Nanobody designs against a Lysinibacillus acyl carrier protein

Target acyl carrier protein: MDNNIYEKILNILQEIRPDINFTSSEGLISNEILDSFDVITIISLIMEEFLIKIDVDDITPEYFDSVTNIVTLVQKNINHG

Starting nanobody: QVQLQESGGGLVQPGGSLRLSCAASGSIFSNDVVGWYRQAPGKQREPVAISLLEVITAYAEPVKGRFTISRDNAQNKVYLQMNSLKPEDTAVYYCWLLNARTGRESWGQGTQVTVSS

Predicted starting complex, target first:
């Protein structure tokens, strides 16, 4: 895992939801920690931070259920983009 | 900072419809999040509907199926179509934009919507 990507994503998440400790949280979607408004905001900030486009088809609960999965989604789009 | 101006609020009977418009003073970019929040007397301001790109939207549960957000980036406009209005929809409605590049929010002045018989 690229620590630079992880750190940037963590900073984005903490800006959106400073009430959540993302380093110790699991099931961000499956445990209803993040809602749909959060996810849309995260996508917007990620696309600009990494200068990538995210396919609508990749916007799935599985990709947003953990910080690790969000990093995987970003890495996928950097490599394809 | 983009300036936002709402219009289209007013008094309407229950079951009626209103269309809110929001004019932005500058460009709305595809990665920007735009939307509508509302604040009823004595309550916290809450999200109603937001949009990213043309097809990604989210709605608060009480308005799903009744409200539709749309955006016209070419005209720097955001809309909220409100159908089947209920007294509990009475609030000041605020246009909102999150600039994706800077992370900064812009808010309109608000437009009053009153649903009363």
């Amino acid at each position: 895992m690229d620590n630079n990507i992880y750190e940037k994503i963590l900073n984005i998440l903490q800006e959106i939801r400073p009430d959540i400790n993302f380093t110790s949280s699991e099931g961000l979607i499956s445990n209803e920690i993040l809602d749909s408004f959060d996810v849309i905001t995260i996508i917007s900030l990620i696309m600009e931070e990494f200068l990538i486009k995210i396919d609508v088809d990749d916007i799935t609960p599985e990709y947003f259920d953990s910080v690790t999965n969000i990093v995987t989604l970003v890495q996928k789009n950097i490599n394809h983009g | 900072q983009v300036q936002l101006q709402e219009s289209g609020g007013g008094l309407v009977q229950p079951g009626g419809s209103l269309r809110l418009s929001c004019a932005a003073s500058g460009s709305i970019f595809s990665n920007d999040v735009v939307g509508w929040y509302r604040q009823a007397p004595g309550k916290q301001r809450e999200p109603v509907a937001i949009s990213l790109l043309e097809v990604i939207t989210a709605y608060a549960e009480p308005v799903k199926g009744r409200f539709t957000i749309s955006r016209d980036n070419a005209q720097n406009k955001v809309y909220l179509q409100m159908n089947s209005l209920k007294p509990e929809d009475t609030a000041v409605y605020y246009c909102w934009l999150l600039n994706a590049r800077t992370g900064r929010e812009s808010w309109g002045q608000g437009t009053q919507v009153t649903v009363s018989s």

The site centered on the target's helical stretch from S36 to E48, where hydrophobic F37, I40, I43 and M47 lay among polar side chains. The nanobody met it with all three CDRs and framework P47. Numbering is sequential along each chain, without an antibody scheme, and every replacement is in the binder. All structures and binding outcomes were computed, not measured.

Trial 1. L52F/R101I changed CDR2's L52, which rested against target I40, I43, S44 and M47, and CDR3's R101, which grazed target E48. Predicted affinity was far lower than for the starting design, which remained the current lead. No reliable pose emerged. A rigid ring may have fitted poorly in leucine's place, though a positive charge near E48 was also lost.

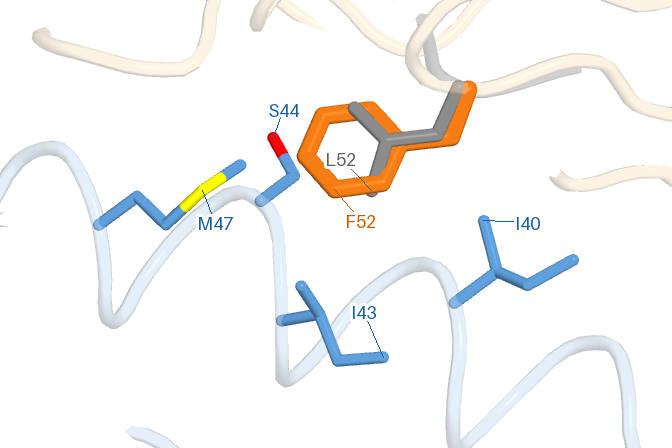
L52F overlaid on the earlier pose near target I40, I43, S44 and M47, with the old side chain gray, the new one orange and target residues blue. The close-ups each come from a single predicted structure, whose polar contacts are dashed; the description keeps to bonds found in a majority of the models.

Trial 2. N31L/L52F/I56V/A100Y altered four contact residues. Besides L52, CDR1's N31 hydrogen-bonded to target S44 and E48, CDR2's I56 touched target I40, V56 and I59, and CDR3's A100 touched E48. Modelled binding was much weaker than in the current lead. The pose was uncertain, but leucine cannot form asparagine's side-chain hydrogen bonds, one of several possible costs.

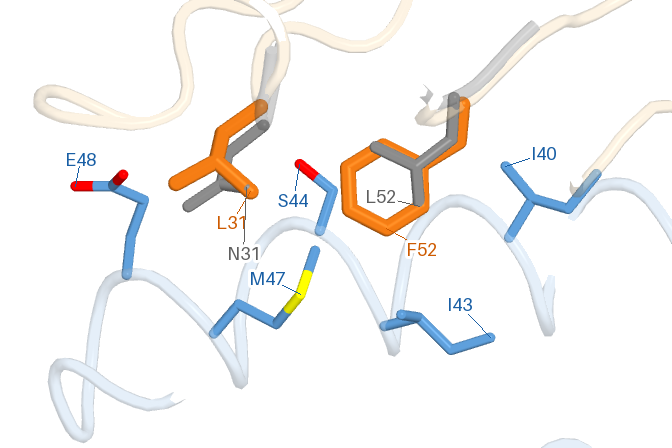
L52F and N31L overlaid on the earlier pose near target I40, I43, S44, M47 and E48.

Trial 3. T57L/Y59M replaced two CDR2 residues that only brushed target I40 and F37, respectively. The pair was predicted to be about neutral for binding and was not kept. Both new side chains stayed at the margin, which probably explained the tolerance.

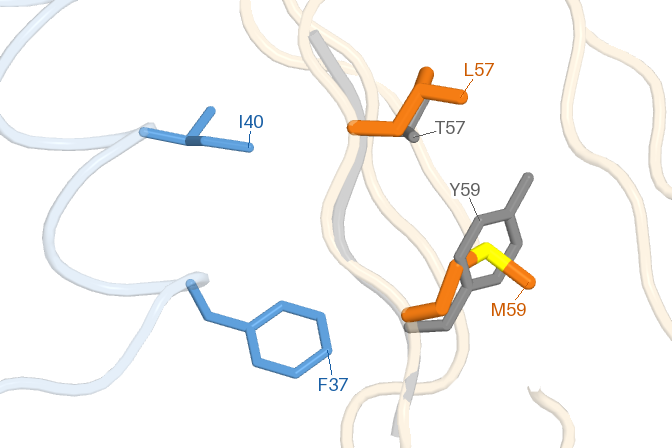
T57L and Y59M beside target F37 and I40.

Trial 4. N31T/A58Y/A100N/R101Y changed three residues around target E48, plus CDR2's A58, which sat against target S36 and F37. The replacements shifted predicted binding sharply for the worse and left no dependable pose. Tyrosine may have been too large for alanine's space, but the other changes could equally have contributed.

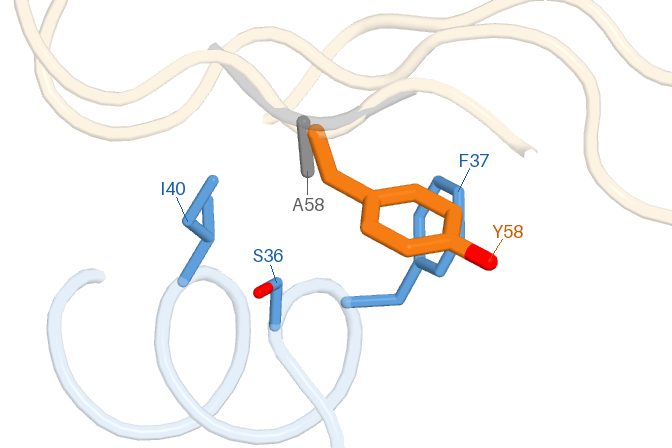
A58Y overlaid on the earlier pose near target S36, F37 and I40.

Trial 5. V55G/T57L/Y59K changed CDR2 residues in light contact with target V56, I40 and F37, respectively. The modelled complex appeared far less stable than the current lead and could not be positioned reliably. Since T57L had been tolerated in trial 3, suspicion fell on glycine loosening the loop or lysine bringing charge near F37.

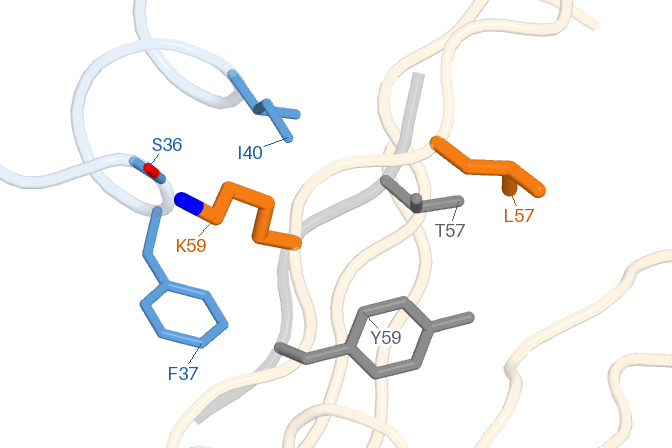
Y59K and T57L overlaid on the earlier pose near target S36, F37 and I40.

Trial 6. T57R/Y59M/L98F/G103R combined the two marginal CDR2 positions with CDR3's L98, which touched target T41, and G103, which skimmed target L45. The variant was predicted to associate more readily and became the current lead. R103 formed salt bridges with target E15 and E49 and lay against L45, while F98 touched both T41 and L45. R57 and M59 remained peripheral. A long, positive side chain reaching two carboxylates was a plausible source of the gain, though it was not tested alone.

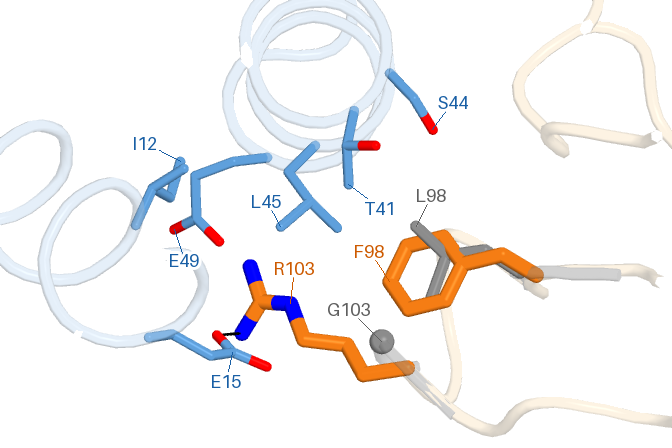
G103R and L98F near target I12, E15, T41, S44, L45 and E49.

Trial 7. N31Q/I50V/R101K/R103T changed the hydrogen-bonding N31, CDR2's I50 against target F37 and I40, R101 against E48, and the salt-bridging R103. Predicted affinity fell, and the current lead stood. V50 and K101 kept their predecessors' contacts. Q31 held the backbone hydrogen bond to S44 but lost E48 and M47, and T103 lost both salt bridges. Those missing polar contacts probably accounted for the decline.

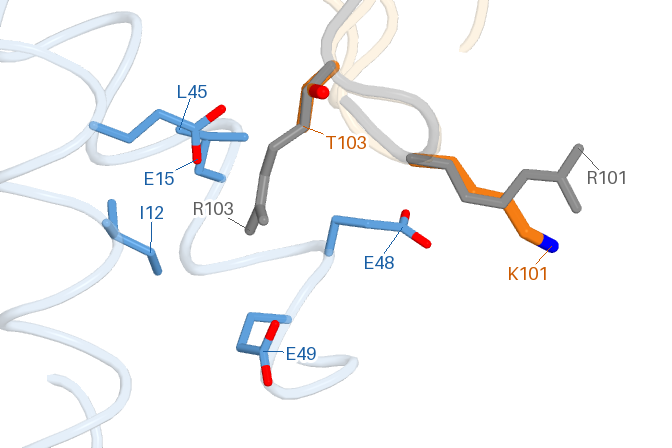
R103T and R101K near target I12, E15, L45, E48 and E49.

Trial 8. L52F/A58I/R101K changed the binder residues facing target I40 to M47, S36 and F37, and E48, respectively. Computed binding was far weaker than in the current lead. F52 and I58 kept the same partners, and K101 even gained a salt bridge to E48. However, binder N31 lost its hold on S44 and M47, and A100 moved from E48 to S44 and L45. The added bulk may have nudged the binder out of register.

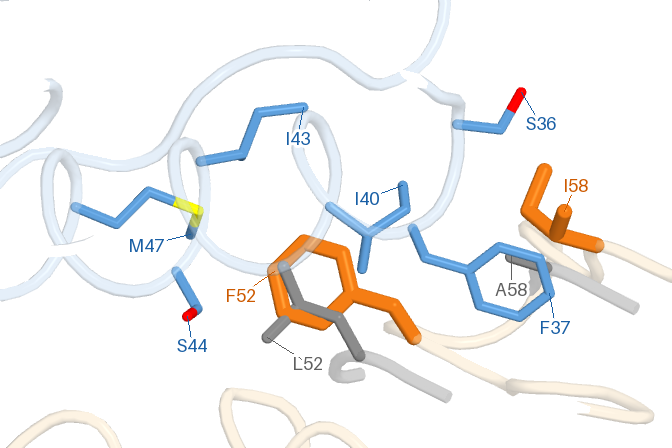
L52F and A58I near target S36, F37, I40, I43, S44 and M47.

Trial 9. M59Y/F98L/N99T restored two starting residues and changed CDR3's N99, which had no persistent target contact. M59 had grazed target F37, and F98 had leaned on T41 and L45. The combination helped predicted binding and became the current lead. Y59 and L98 made only light contact and T99 nothing steady, so the contacts did not explain the gain. It did suggest that M59 and F98 had not been essential to trial 6.

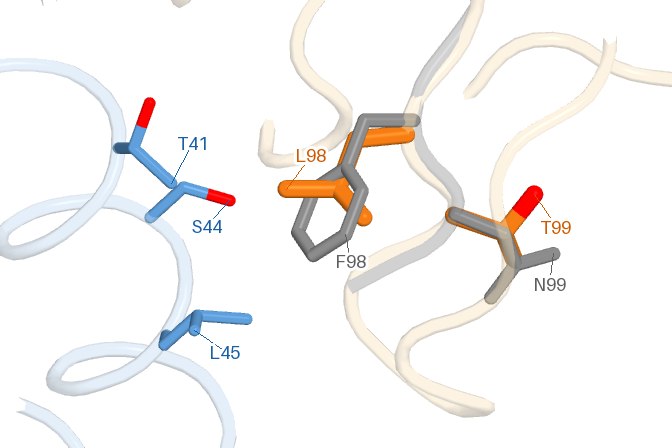
F98L and N99T near target T41, S44 and L45.

Trial 10. D32S/L52T/L98T/R101L changed the central L52, R101 against target E48, and two lightly engaged residues, CDR1's D32 near target S44 and L98 near T41 and L45. Predicted binding shifted very unfavorably, with no trustworthy pose. Short, polar threonine may have covered the hydrophobic patch poorly at binder position 52, although its effect could not be separated from the rest.

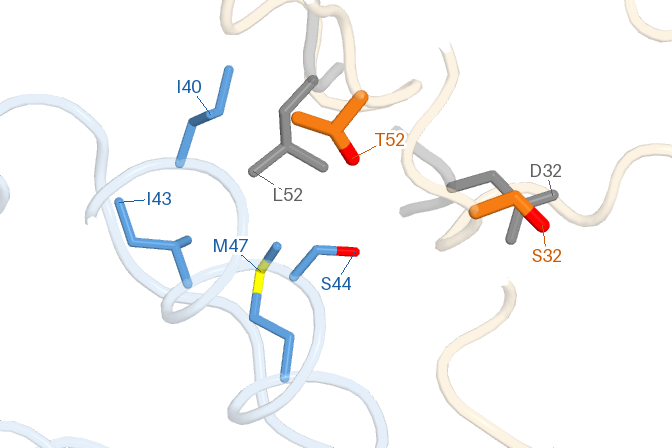
L52T and D32S overlaid on the earlier pose near target I40, I43, S44 and M47.

Trial 11. R57P/R103Y removed one arginine that brushed target I40 and another that bridged E15 and E49. The modelled complex appeared about as stable as the current lead, which was retained. The pose changed, however, placing Y103 against target M47 and P57 lightly against D35 and S36. Different contacts may have offset the lost salt bridges, so this did not show that tyrosine could do arginine's job in the earlier pose.

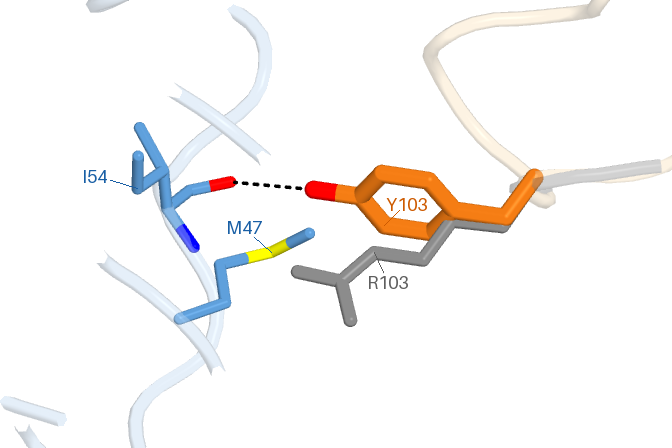
R103Y near target M47 and I54, with the old binder overlaid on the new pose.

Trial 12. L53N/A58L/R103N changed CDR2's L53, which touched target M47, along with A58 against S36 and F37 and the salt-bridging R103. The variant was predicted to associate far less readily, and its placement was unresolved. Crowding at binder position 58 and loss of charge at 103 were both plausible causes.

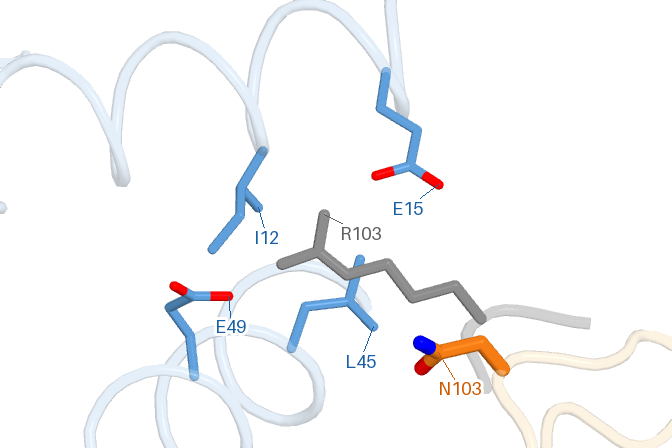
R103N overlaid on the earlier pose near target I12, E15, L45 and E49.

Trial 13. F29G/L53N replaced CDR1's F29, which had no lasting target contact, and L53 beside target M47. Predicted affinity rose, and this became the current lead. Neither new residue held a steady contact. Binder V55 settled against target V56 while L52 lost I40, hinting at a small CDR2 adjustment without clearly explaining the gain. L53N alone was therefore unlikely to have caused the loss in trial 12.

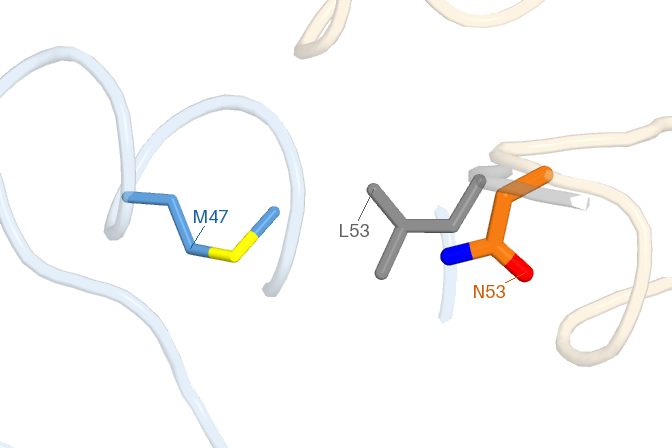
L53N beside target M47.

Trial 14. D32N/V33M/I56W/R103Y changed D32 near target S44, CDR1's V33 against I40, I56 against target I40 and I59, and R103, which by now also hydrogen-bonded to target N11. Modelled binding was much weaker than in the current lead, and no credible pose was found. Two larger side chains may have crowded I40 while the salt bridges were also being removed.

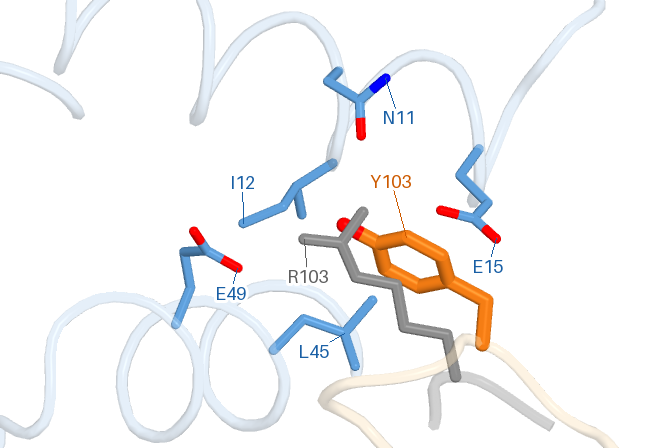
R103Y overlaid on the earlier pose near target N11, I12, E15, L45 and E49.

Trial 15. N31D/D32N/L52N/R101V changed N31 and R101 at target E48, D32 near S44, and L52 against I43, S44 and M47. The set strongly hindered predicted binding. D31 lost its hydrogen bonds and put a negative charge close to E48, while V101 still touched E48 but offered no countercharge. N52 hydrogen-bonded to S44 and touched I40 but gave up I43 and M47, and binder V33 and I50 both lost I40. Repulsion and poorer hydrophobic contact probably acted together.

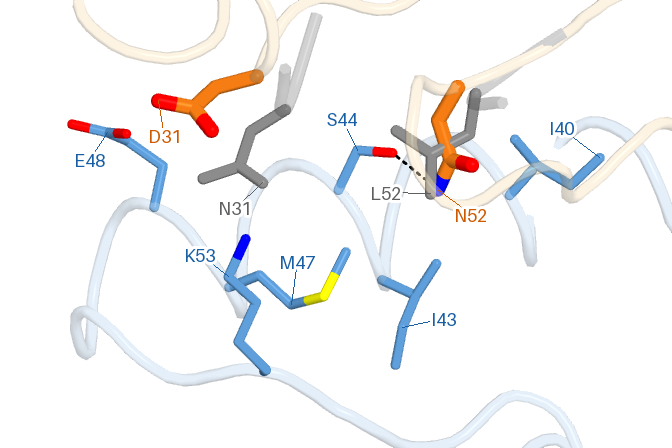
L52N and N31D near target I40, I43, S44, M47, E48 and K53.

Trial 16. N31Y/L98I changed N31, hydrogen-bonded to target S44 and E48, and L98, which skimmed T41, S44 and L45. Predicted binding shifted unfavorably, and the current lead stood. Y31 kept the S44 bond and added one to the backbone of target I52, but touched E48 without hydrogen-bonding to it. I98 stayed marginal, and binder R103 lost its bond to N11. The new hydrogen bond apparently did not make up for those lost.

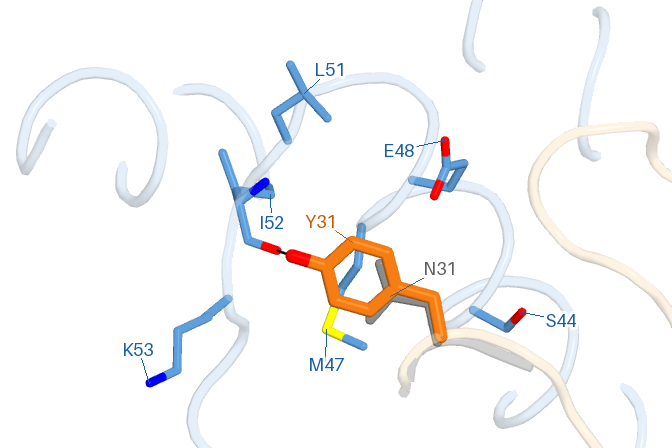
N31Y near target S44, M47, E48, L51, I52 and K53.

The best design came from trial 13 and carried F29G/L53N/T57R/N99T/G103R. It was predicted to bind far better than the start, with a confidently modelled interface.

Final nanobody: QVQLQESGGGLVQPGGSLRLSCAASGSIGSNDVVGWYRQAPGKQREPVAISLNEVIRAYAEPVKGRFTISRDNAQNKVYLQMNSLKPEDTAVYYCWLLTARTRRESWGQGTQVTVSS

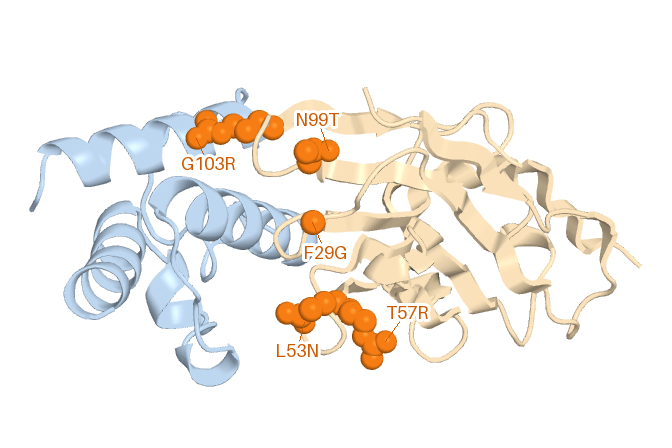
The final complex, with the target pale blue, the binder pale orange and side chains that differ from the start as orange spheres.

For this target, the predictions favored compact hydrophobic side chains over F37, I40, I43 and M47, supplied by binder V33, P47, I50, L52 and A58. Binder V55 and I56 extended that surface to target V56 and I59. Every variant that replaced binder L52 or enlarged A58 fared far worse, though always alongside other changes.

At the acidic edge, the predictions favored neutral, hydrogen-bonding asparagine at binder position 31 for target S44 and E48, with A100 and R101 beside E48. They also favored arginine at 103, reaching target N11, E15, L45 and E49; its only tolerated replacement came with a different pose. Binder positions 57 and 59 accepted more variety. The modelled results argued against extra bulk in the center, polar residues at binder position 52, and negative charge next to target E48.